# Substitutions in a minibinder against a Paenibacillus histidine phosphatase family protein

Our target is a histidine phosphatase family protein from Paenibacillus: MNNDVSLFVVRHGIGTGNEPDAPLRVPEGFEQAKQLADFLLHMDGLHVDRLISSPYKRAWQTAEIIEERLNIKLDPPEDRLRERGVPEVTAEESEKMVNTRVTALTEELLESGRHTFLLVTHRLIITLLLHHYAPDFILEEITNPDLYLLTFSDGKCQAKHLWSTE

We start from this binder: SEELKELKFYLSMLAALYMPFKMKDLDDEEAKEAIEEFLKESEDEKFKKFLEELIKIGDKEKAIEALVKRIQEYQKKIEEMEEN

The two are predicted to dock like this:
């Protein structure tokens, strides 16, 4: 029986601001999200069990473009995928607080019995996931949008930068 | 500021409309039906007026141009307010 889990982790397209309700920038953020969705659509053998997104508008809209293009169902919003809270925008969070909620979500997915998850989220969330699960992965600048793959097999995680715009 | 919040709220409604117009492969009739669904659900009078303007245009591509122009005007205005 295959126990491997694949986490496809997406950073949203370019947004209009940092606040939760800030939408994707028109036209650039929407076109970027479409390019990412087209890449995913043409991956051989990709079967997504769950598409899960941050509730922040720019991430949610990126996920909606993926939902439409891949003809898969977007889950209800997952608050644990939201960006790190900072003063003047949302309630402030330390990196430890963010890491705790993100790893709790990840462990639930690893234990769920499903194999392939597509997560639409934010720069710090991706950074923390990579540092936590694949510390040997050499991370360069994360772009808008961006796509990483975390593969969990036999208690080990390997990370791969799958795609970026340009 | 309350003015900035109102601009951002309106931008969010406009951006939500952009998805079915631009990102789906809809014909003119399907685009009109999508706008009509937004019109039925909206309680914002400014947004409803704009939706009615888009319906009157009729041509999908010209309606998209009007939508993008309105969105970009608000994006610019918000950026200018935040720079100061």
């Amino acid at each position: 029986m295959n126990n491997d889990v694949s986490l496809f982790v997406v950073r949203h397209g370019i947004g209009t601001g940092n606040e939760p309700d800030a939408p994707l920038r028109v036209p650039e953020g929407f076109e970027q999200a479409k390019q990412l969705a087209d890449f995913l659509l043409h991956m051989d053998g990709l079967h997504v069990d769950r598409l899960i997104s941050s509730p922040y508008k720019r991430a949610w809209q990126t996920a909606e473009i993926i939902e439409e293009r891949l003809n898969i169902k977007l889950d209800p919003p997952e608050d644990r995928l939201r960006e790190r809270g900072v003063p003047e925008v949302t309630a402030e969070e330390s990196e430890k607080m963010v890491n705790t909620r993100v790893t709790a979500l990840t462990e639930e997915l690893l234990e769920s019995g499903r194999h392939t998850f597509l997560l639409v989220t934010h720069r710090l969330i991706i950074t923390l996931l990579l540092h936590h699960y694949a510390p040997d992965f050499i991370l360069e600048e994360i772009t808008n949008p961006d796509l990483y793959l975390l593969t969990f097999s036999d208690g080990k995680c390997q990370a791969k930068h799958l795609w970026s715009t340009e | 500021s309350e003015e900035l919040k109102e601009l951002k709220f309106y931008l969010s409604m406009l951006a939500a409309l952009y998805m079915p117009f631009k990102m789906k492969d809809l014909d003119d009739e399907e685009a009109k039906e999508a706008i009509e669904e937004f019109l039925k659900e909206s309680e914002d009078e400014k947004f409803k007026k704009f939706l009615e303007e888009l319906i009157k245009i009729g041509d999908k591509e010209k309606a998209i141009e009007a939508l993008v122009k309105r969105i970009q005007e608000y994006q610019k205005k918000i950026e200018e307010m935040e720079e100061n």

Every structure and outcome here is a computed prediction, and none has been measured in an experiment.

## Arginine in place of Gln75, leucine in place of Glu79

We begin with arginine at binder position 75 and leucine at 79, and predicted affinity falls sharply. Originally, Gln75 lies against the target's Thr16 and Arg25 and hydrogen-bonds to its Val26 backbone, while Glu79 forms a salt bridge with Arg25. The variant cannot be placed reliably, so repulsion between the arginines is only a guess. We keep the starting design.

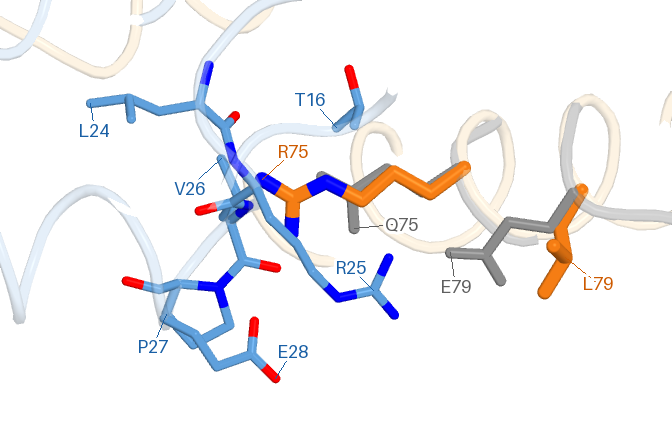
Arg75 and Leu79 laid onto the earlier pose near target Thr16, Arg25 and Val26, with old side chains gray, new ones orange and target residues blue. These views use one predicted model apiece and draw its polar contacts as dashes; the discussion ignores those that don't recur across predictions.

## Phenylalanine in place of Met19 and Lys22, alanine in place of Ile71

With phenylalanines at 19 and 22 and alanine at 71, the design is predicted to bind much more tightly. Met19 touched the target's Glu64 and Ile65; Phe19 meets its Phe30 and Glu64. Lys22 had no lasting partner, whereas Phe22 settles against target Phe30, Glu31, Lys34 and Ile65. Ala71 still touches target Val26, though binder Gln75 loses its hydrogen bond there.

Covering the nonpolar patch around Phe30 plausibly helps, but we cannot separate the substitutions. All three carry forward.

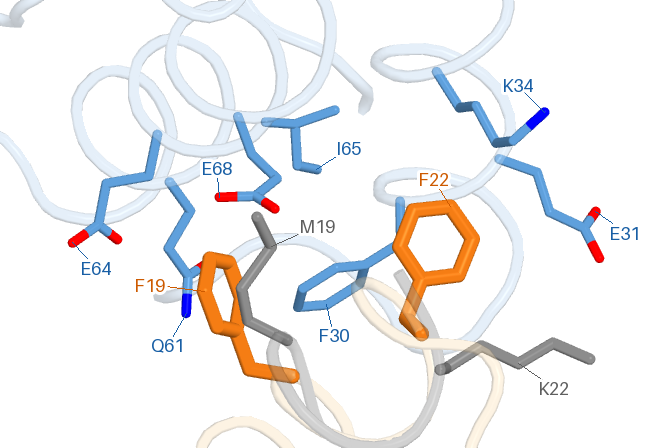
Phe19 and Phe22 with target Phe30, Glu31, Lys34, Glu64 and Ile65.

## Alanine in place of Lys56

Alanine at 56, in the binder's third helix, is predicted to be neutral. Neither side chain makes lasting contact with the target, which probably explains it. Lysine stays.

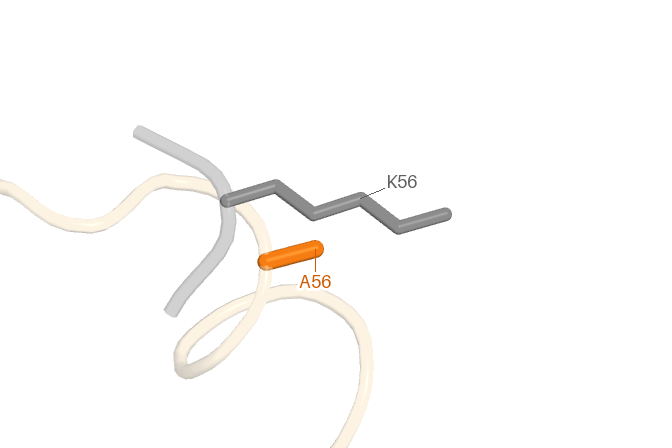
Alanine in place of Lys56, with no target residue near enough to draw.

## Histidine in place of Tyr18

Histidine at 18 leaves predicted affinity about level with the best design so far. Tyr18 rests on the target's Val26, Pro27 and Phe30. The smaller ring gives up Pro27, while binder Gln75 regains its hydrogen bond to the Val26 backbone, perhaps an even trade. We keep tyrosine.

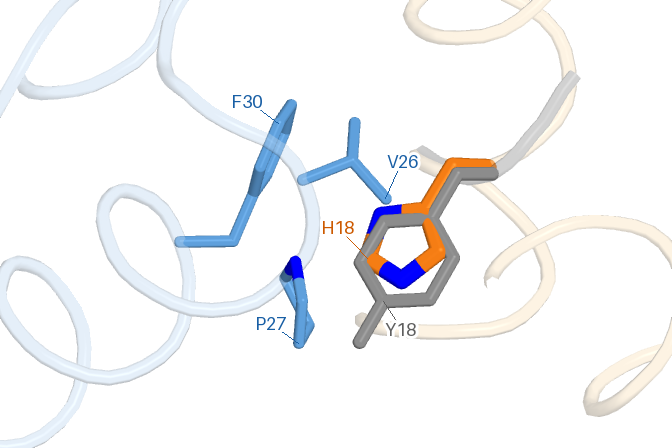
Histidine in place of Tyr18, beside target Val26, Pro27 and Phe30.

## Glycine in place of Ser12, valine in place of Met23

Glycine at 12 with valine at 23 is predicted to be beneficial. Ser12 only grazed the target's Asp21 and Pro23, and glycine only grazes Pro23. Valine keeps methionine's contact with target Glu68 but loses Ile65. These contacts do not explain the gain. Both substitutions carry forward.

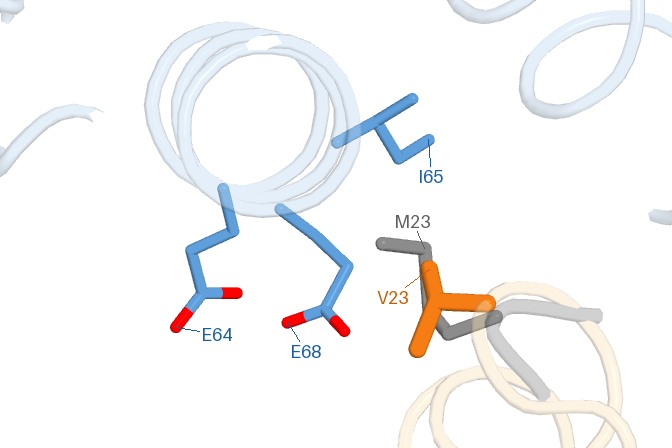
Valine in place of Met23, near target Glu64, Ile65 and Glu68.

## Phenylalanine in place of Tyr18 and Gln72, methionine in place of Gln75

Now take phenylalanines at 18 and 72 with methionine at 75: the design is predicted to bind far more weakly. Previously, Tyr18 and Gln72 both touched the target's Pro27, and Gln75 hydrogen-bonded to its Thr16 backbone. Each substitution removes a polar group, which may matter, but no trustworthy complex emerges to tell us. None is kept.

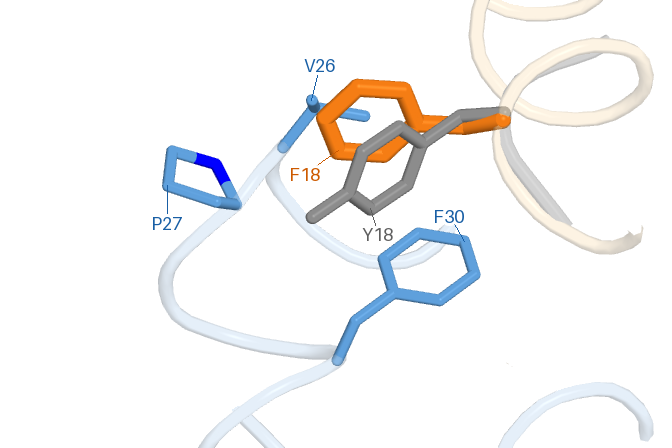
Phenylalanine in place of Tyr18, laid onto the earlier pose beside target Val26, Pro27 and Phe30.

## Tryptophan in place of Tyr18, aspartate in place of Phe22, tyrosine in place of Val68

Predicted affinity falls steeply with tryptophan at 18, aspartate at 22 and tyrosine at 68. Again the binder's placement is uncertain, so we reason from the old contacts. Aspartate would bring a negative charge to the target's Phe30 and Glu31, and the larger residues at 18 and 68 might crowd its Pro27. We discard all three.

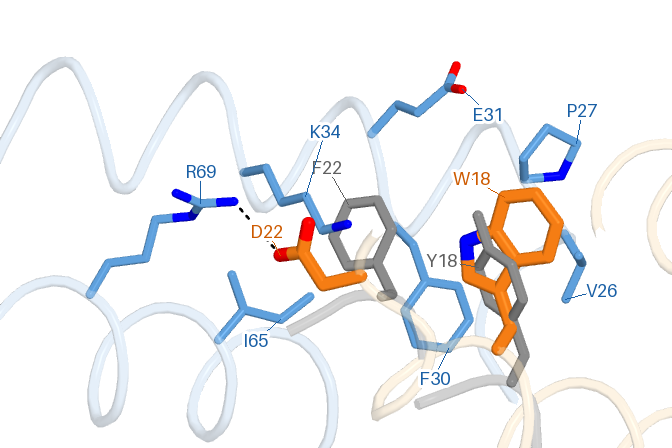
Asp22 and Trp18 with target Val26, Pro27, Phe30, Glu31, Lys34 and Ile65.

## Aspartate in place of Ala16

With aspartate at 16, predicted affinity rises. Alanine had no stable contact, but aspartate forms a salt bridge with the target's Lys57. The backbone of binder Gly12 now hydrogen-bonds to that same lysine, and binder Leu11 and Phe19 pick up target Pro23 and Ile65, respectively.

This substitution comes alone, so it earns the credit, probably by giving the lysine an oppositely charged partner. It joins the best design so far.

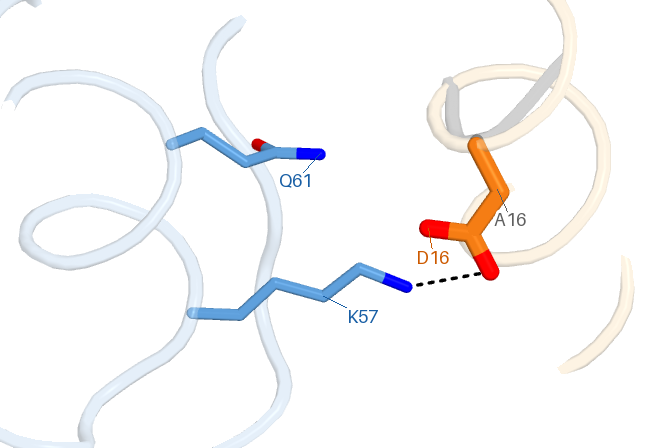
Aspartate in place of Ala16, near target Lys57 and Gln61.

## Lysine in place of Tyr18

Lysine at 18 is predicted to be harmful. It abandons the target's Val26, Pro27 and Phe30 for a salt bridge with its Glu64, and binder Phe19 loses target Phe30 and Ile65. Apparently a new charge pair does not repay the disturbed nonpolar packing. Tyrosine stays.

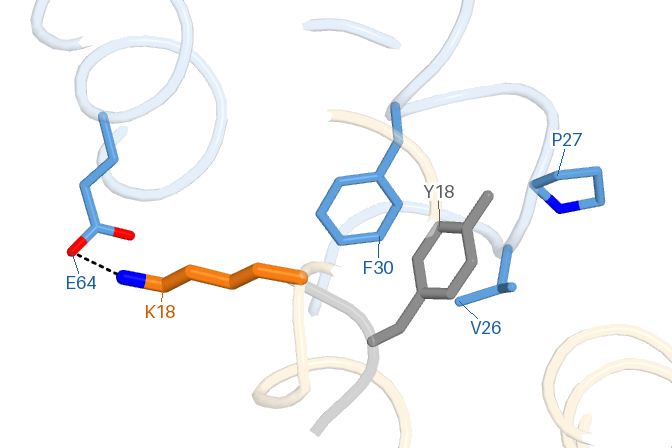
Lysine in place of Tyr18, with target Val26, Pro27, Phe30 and Glu64.

## Histidine in place of Asp16

The design with histidine at 16 is predicted to bind more weakly. Histidine merely brushes the target's Gln61, and target Lys57 loses both the salt bridge and the hydrogen bond from binder Gly12. This supports the idea that negative charge matters here, and we keep aspartate.

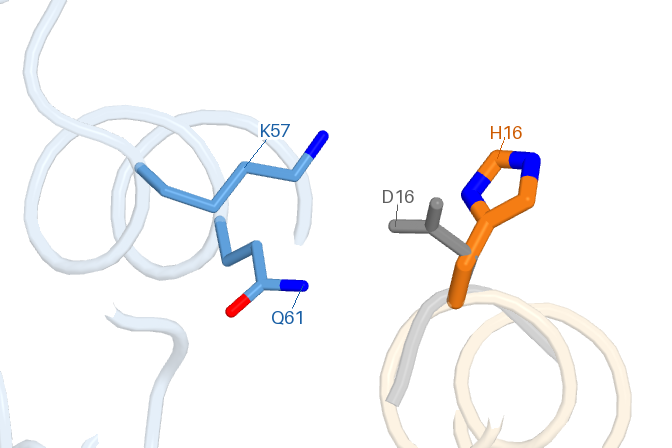
Histidine in place of Asp16, near target Lys57 and Gln61.

## Leucine in place of Ala15, glutamate in place of Phe22

Leucine at 15 with glutamate at 22 is predicted to be strongly deleterious. Leucine keeps the target's Pro23 and adds its Phe30. Glutamate pairs with target Lys34, but gives up Phe30 and Ile65 and sits near the negative Glu31. Lost aromatic packing and repulsion are likely costs, although leucine may contribute. Neither is kept.

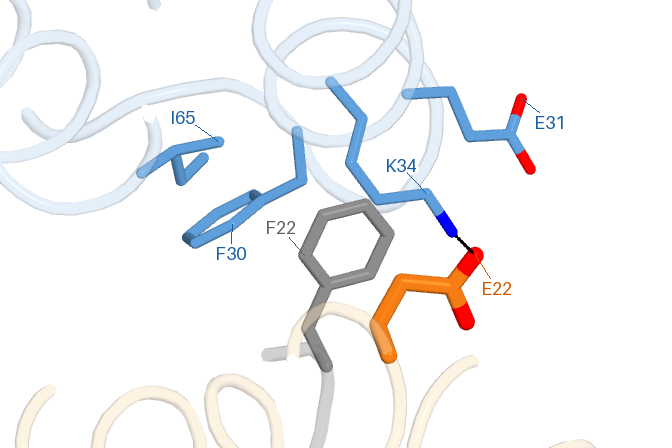
Glutamate in place of Phe22, among target Phe30, Glu31, Lys34 and Ile65.

## Threonine in place of Ala15, methionine in place of Val23

Together, threonine at 15 and methionine at 23 are predicted to be harmless, with no real gain. Threonine adds contact with the target's Phe30 and a hydrogen bond to its Gln61, and methionine reaches its Ile65. However, binder Gly12, Tyr18 and Phe22 let go of target Lys57, Pro27 and Ile65, respectively. The changes seem to cancel, and we leave both behind.

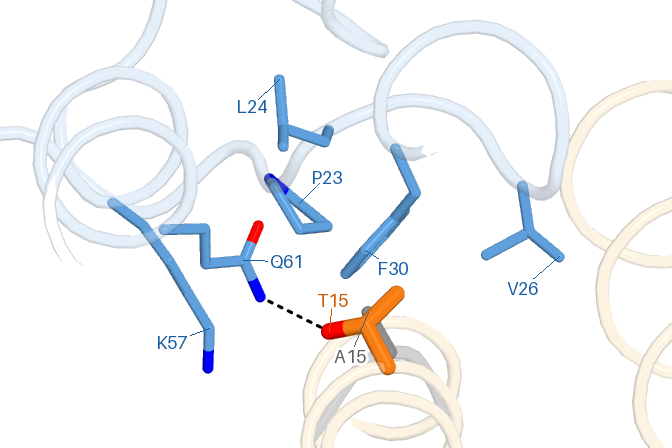
Threonine in place of Ala15, near target Pro23, Phe30, Lys57 and Gln61.

## Methionine in place of Val68, tyrosine in place of Gln75, aspartate in place of Glu79

With methionine at 68, tyrosine at 75 and aspartate at 79, all in the binder's fourth helix, predicted affinity falls. The first two keep their predecessors' contacts, but the shorter aspartate loses the salt bridge to target Arg25. Binder Ala71 also leaves target Val26. Either the lost contacts or the added bulk could be responsible. Nothing carries forward.

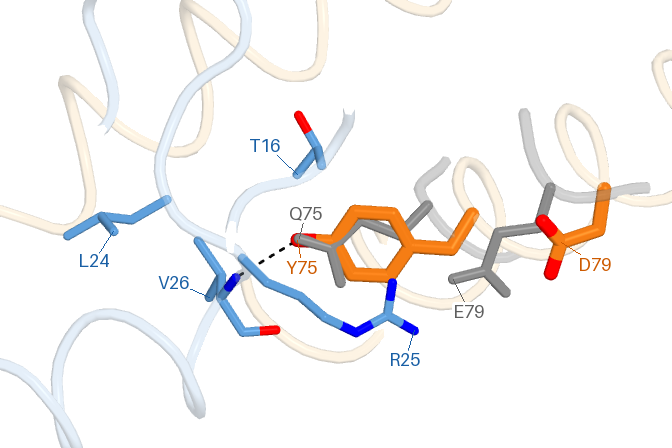
Tyr75 and Asp79 with target Thr16, Leu24, Arg25 and Val26.

## Tyrosine in place of Phe22 and Gln75

Tyrosines at 22 and 75 are predicted to be very harmful. Tyr22 keeps the target's Phe30, Glu31 and Lys34 but loses Ile65. Tyr75 preserves glutamine's contacts, while binder Leu11 loses target Thr16 and Pro23. A hydroxyl at 22 may suit the nonpolar patch poorly, but neither substitution is tested alone. We drop both.

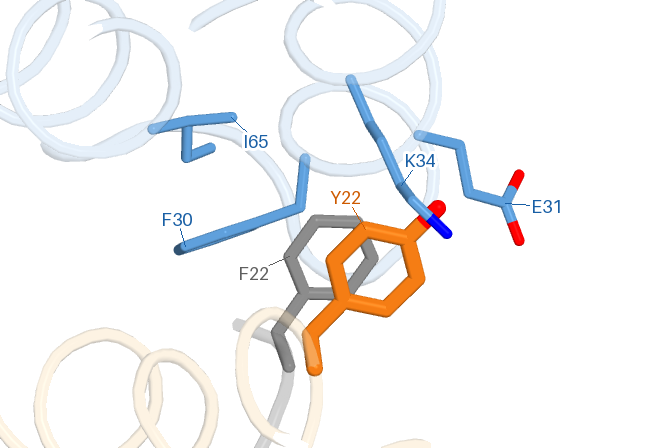
Tyrosine in place of Phe22, among target Phe30, Glu31, Lys34 and Ile65.

## Glycine in place of Tyr18, isoleucine in place of Val23, glutamine in place of Glu79

Glycine at 18, isoleucine at 23 and glutamine at 79 leave predicted affinity essentially unchanged. Gly18 hardly reaches the target's Phe30, and Gln79 only skims its Arg25. Meanwhile, Ile23 spreads across target Phe30, Lys34, Ile65, Glu68 and Arg69, and binder Phe22 shifts toward target Val26 and Pro27. This repacking may compensate for the missing ring and salt bridge. These substitutions are not adopted.

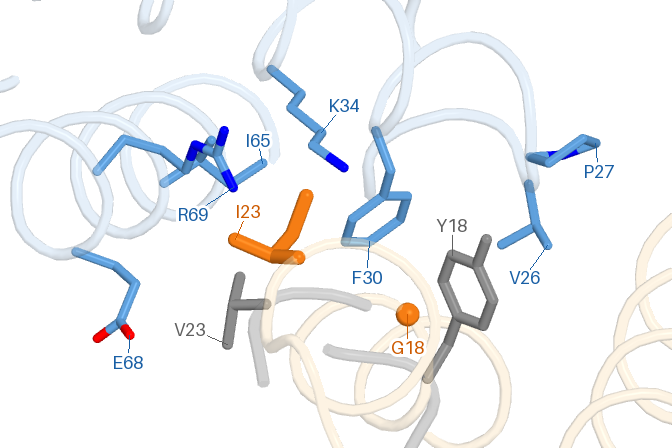
Ile23 and Gly18 with target Val26, Pro27, Phe30, Lys34, Ile65, Glu68 and Arg69.

## What this target wants from a binder

The best design overall carries Gly12, Asp16, Phe19, Phe22, Val23 and Ala71. Its interface is modelled with confidence, and it is predicted to bind far more tightly than the start.

Here is its sequence: SEELKELKFYLGMLADLYFPFFVKDLDDEEAKEAIEEFLKESEDEKFKKFLEELIKIGDKEKAIEALVKRAQEYQKKIEEMEEN

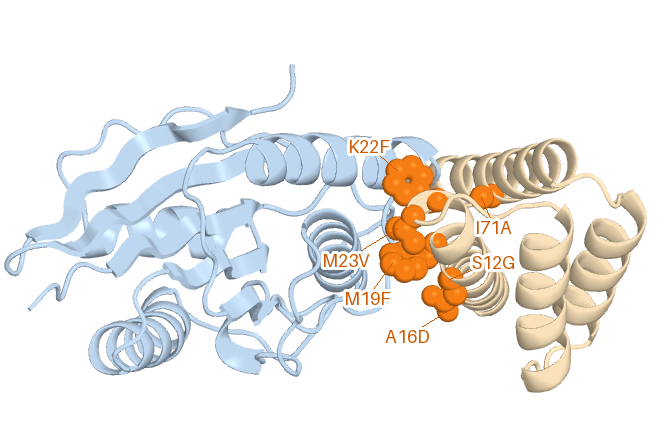
The final complex, with the target pale blue, the binder pale orange and side chains that differ from the start as orange spheres.

On the binder's first helix, the predictions favor phenylalanines at 19 and 22, covering the target's Phe30 and Ile65, and aspartate at 16, facing its Lys57. The aspartate has the cleanest evidence, since that position changes alone. On the fourth helix, they favor keeping Gln75 against the target's Thr16, Arg25 and Val26.

Elsewhere there is latitude. Binder position 18 accepts tyrosine or histidine, and 23 accommodates several nonpolar side chains. In one combination, even the ring at 18 and the salt bridge from Glu79 are dispensable.

The predictions argue against lysine at 18, histidine at 16, and replacing the binder's Phe22 or Gln75, although those two change only alongside other substitutions. They favor a salt bridge that adds to the nonpolar packing, and disfavor one that comes at its expense.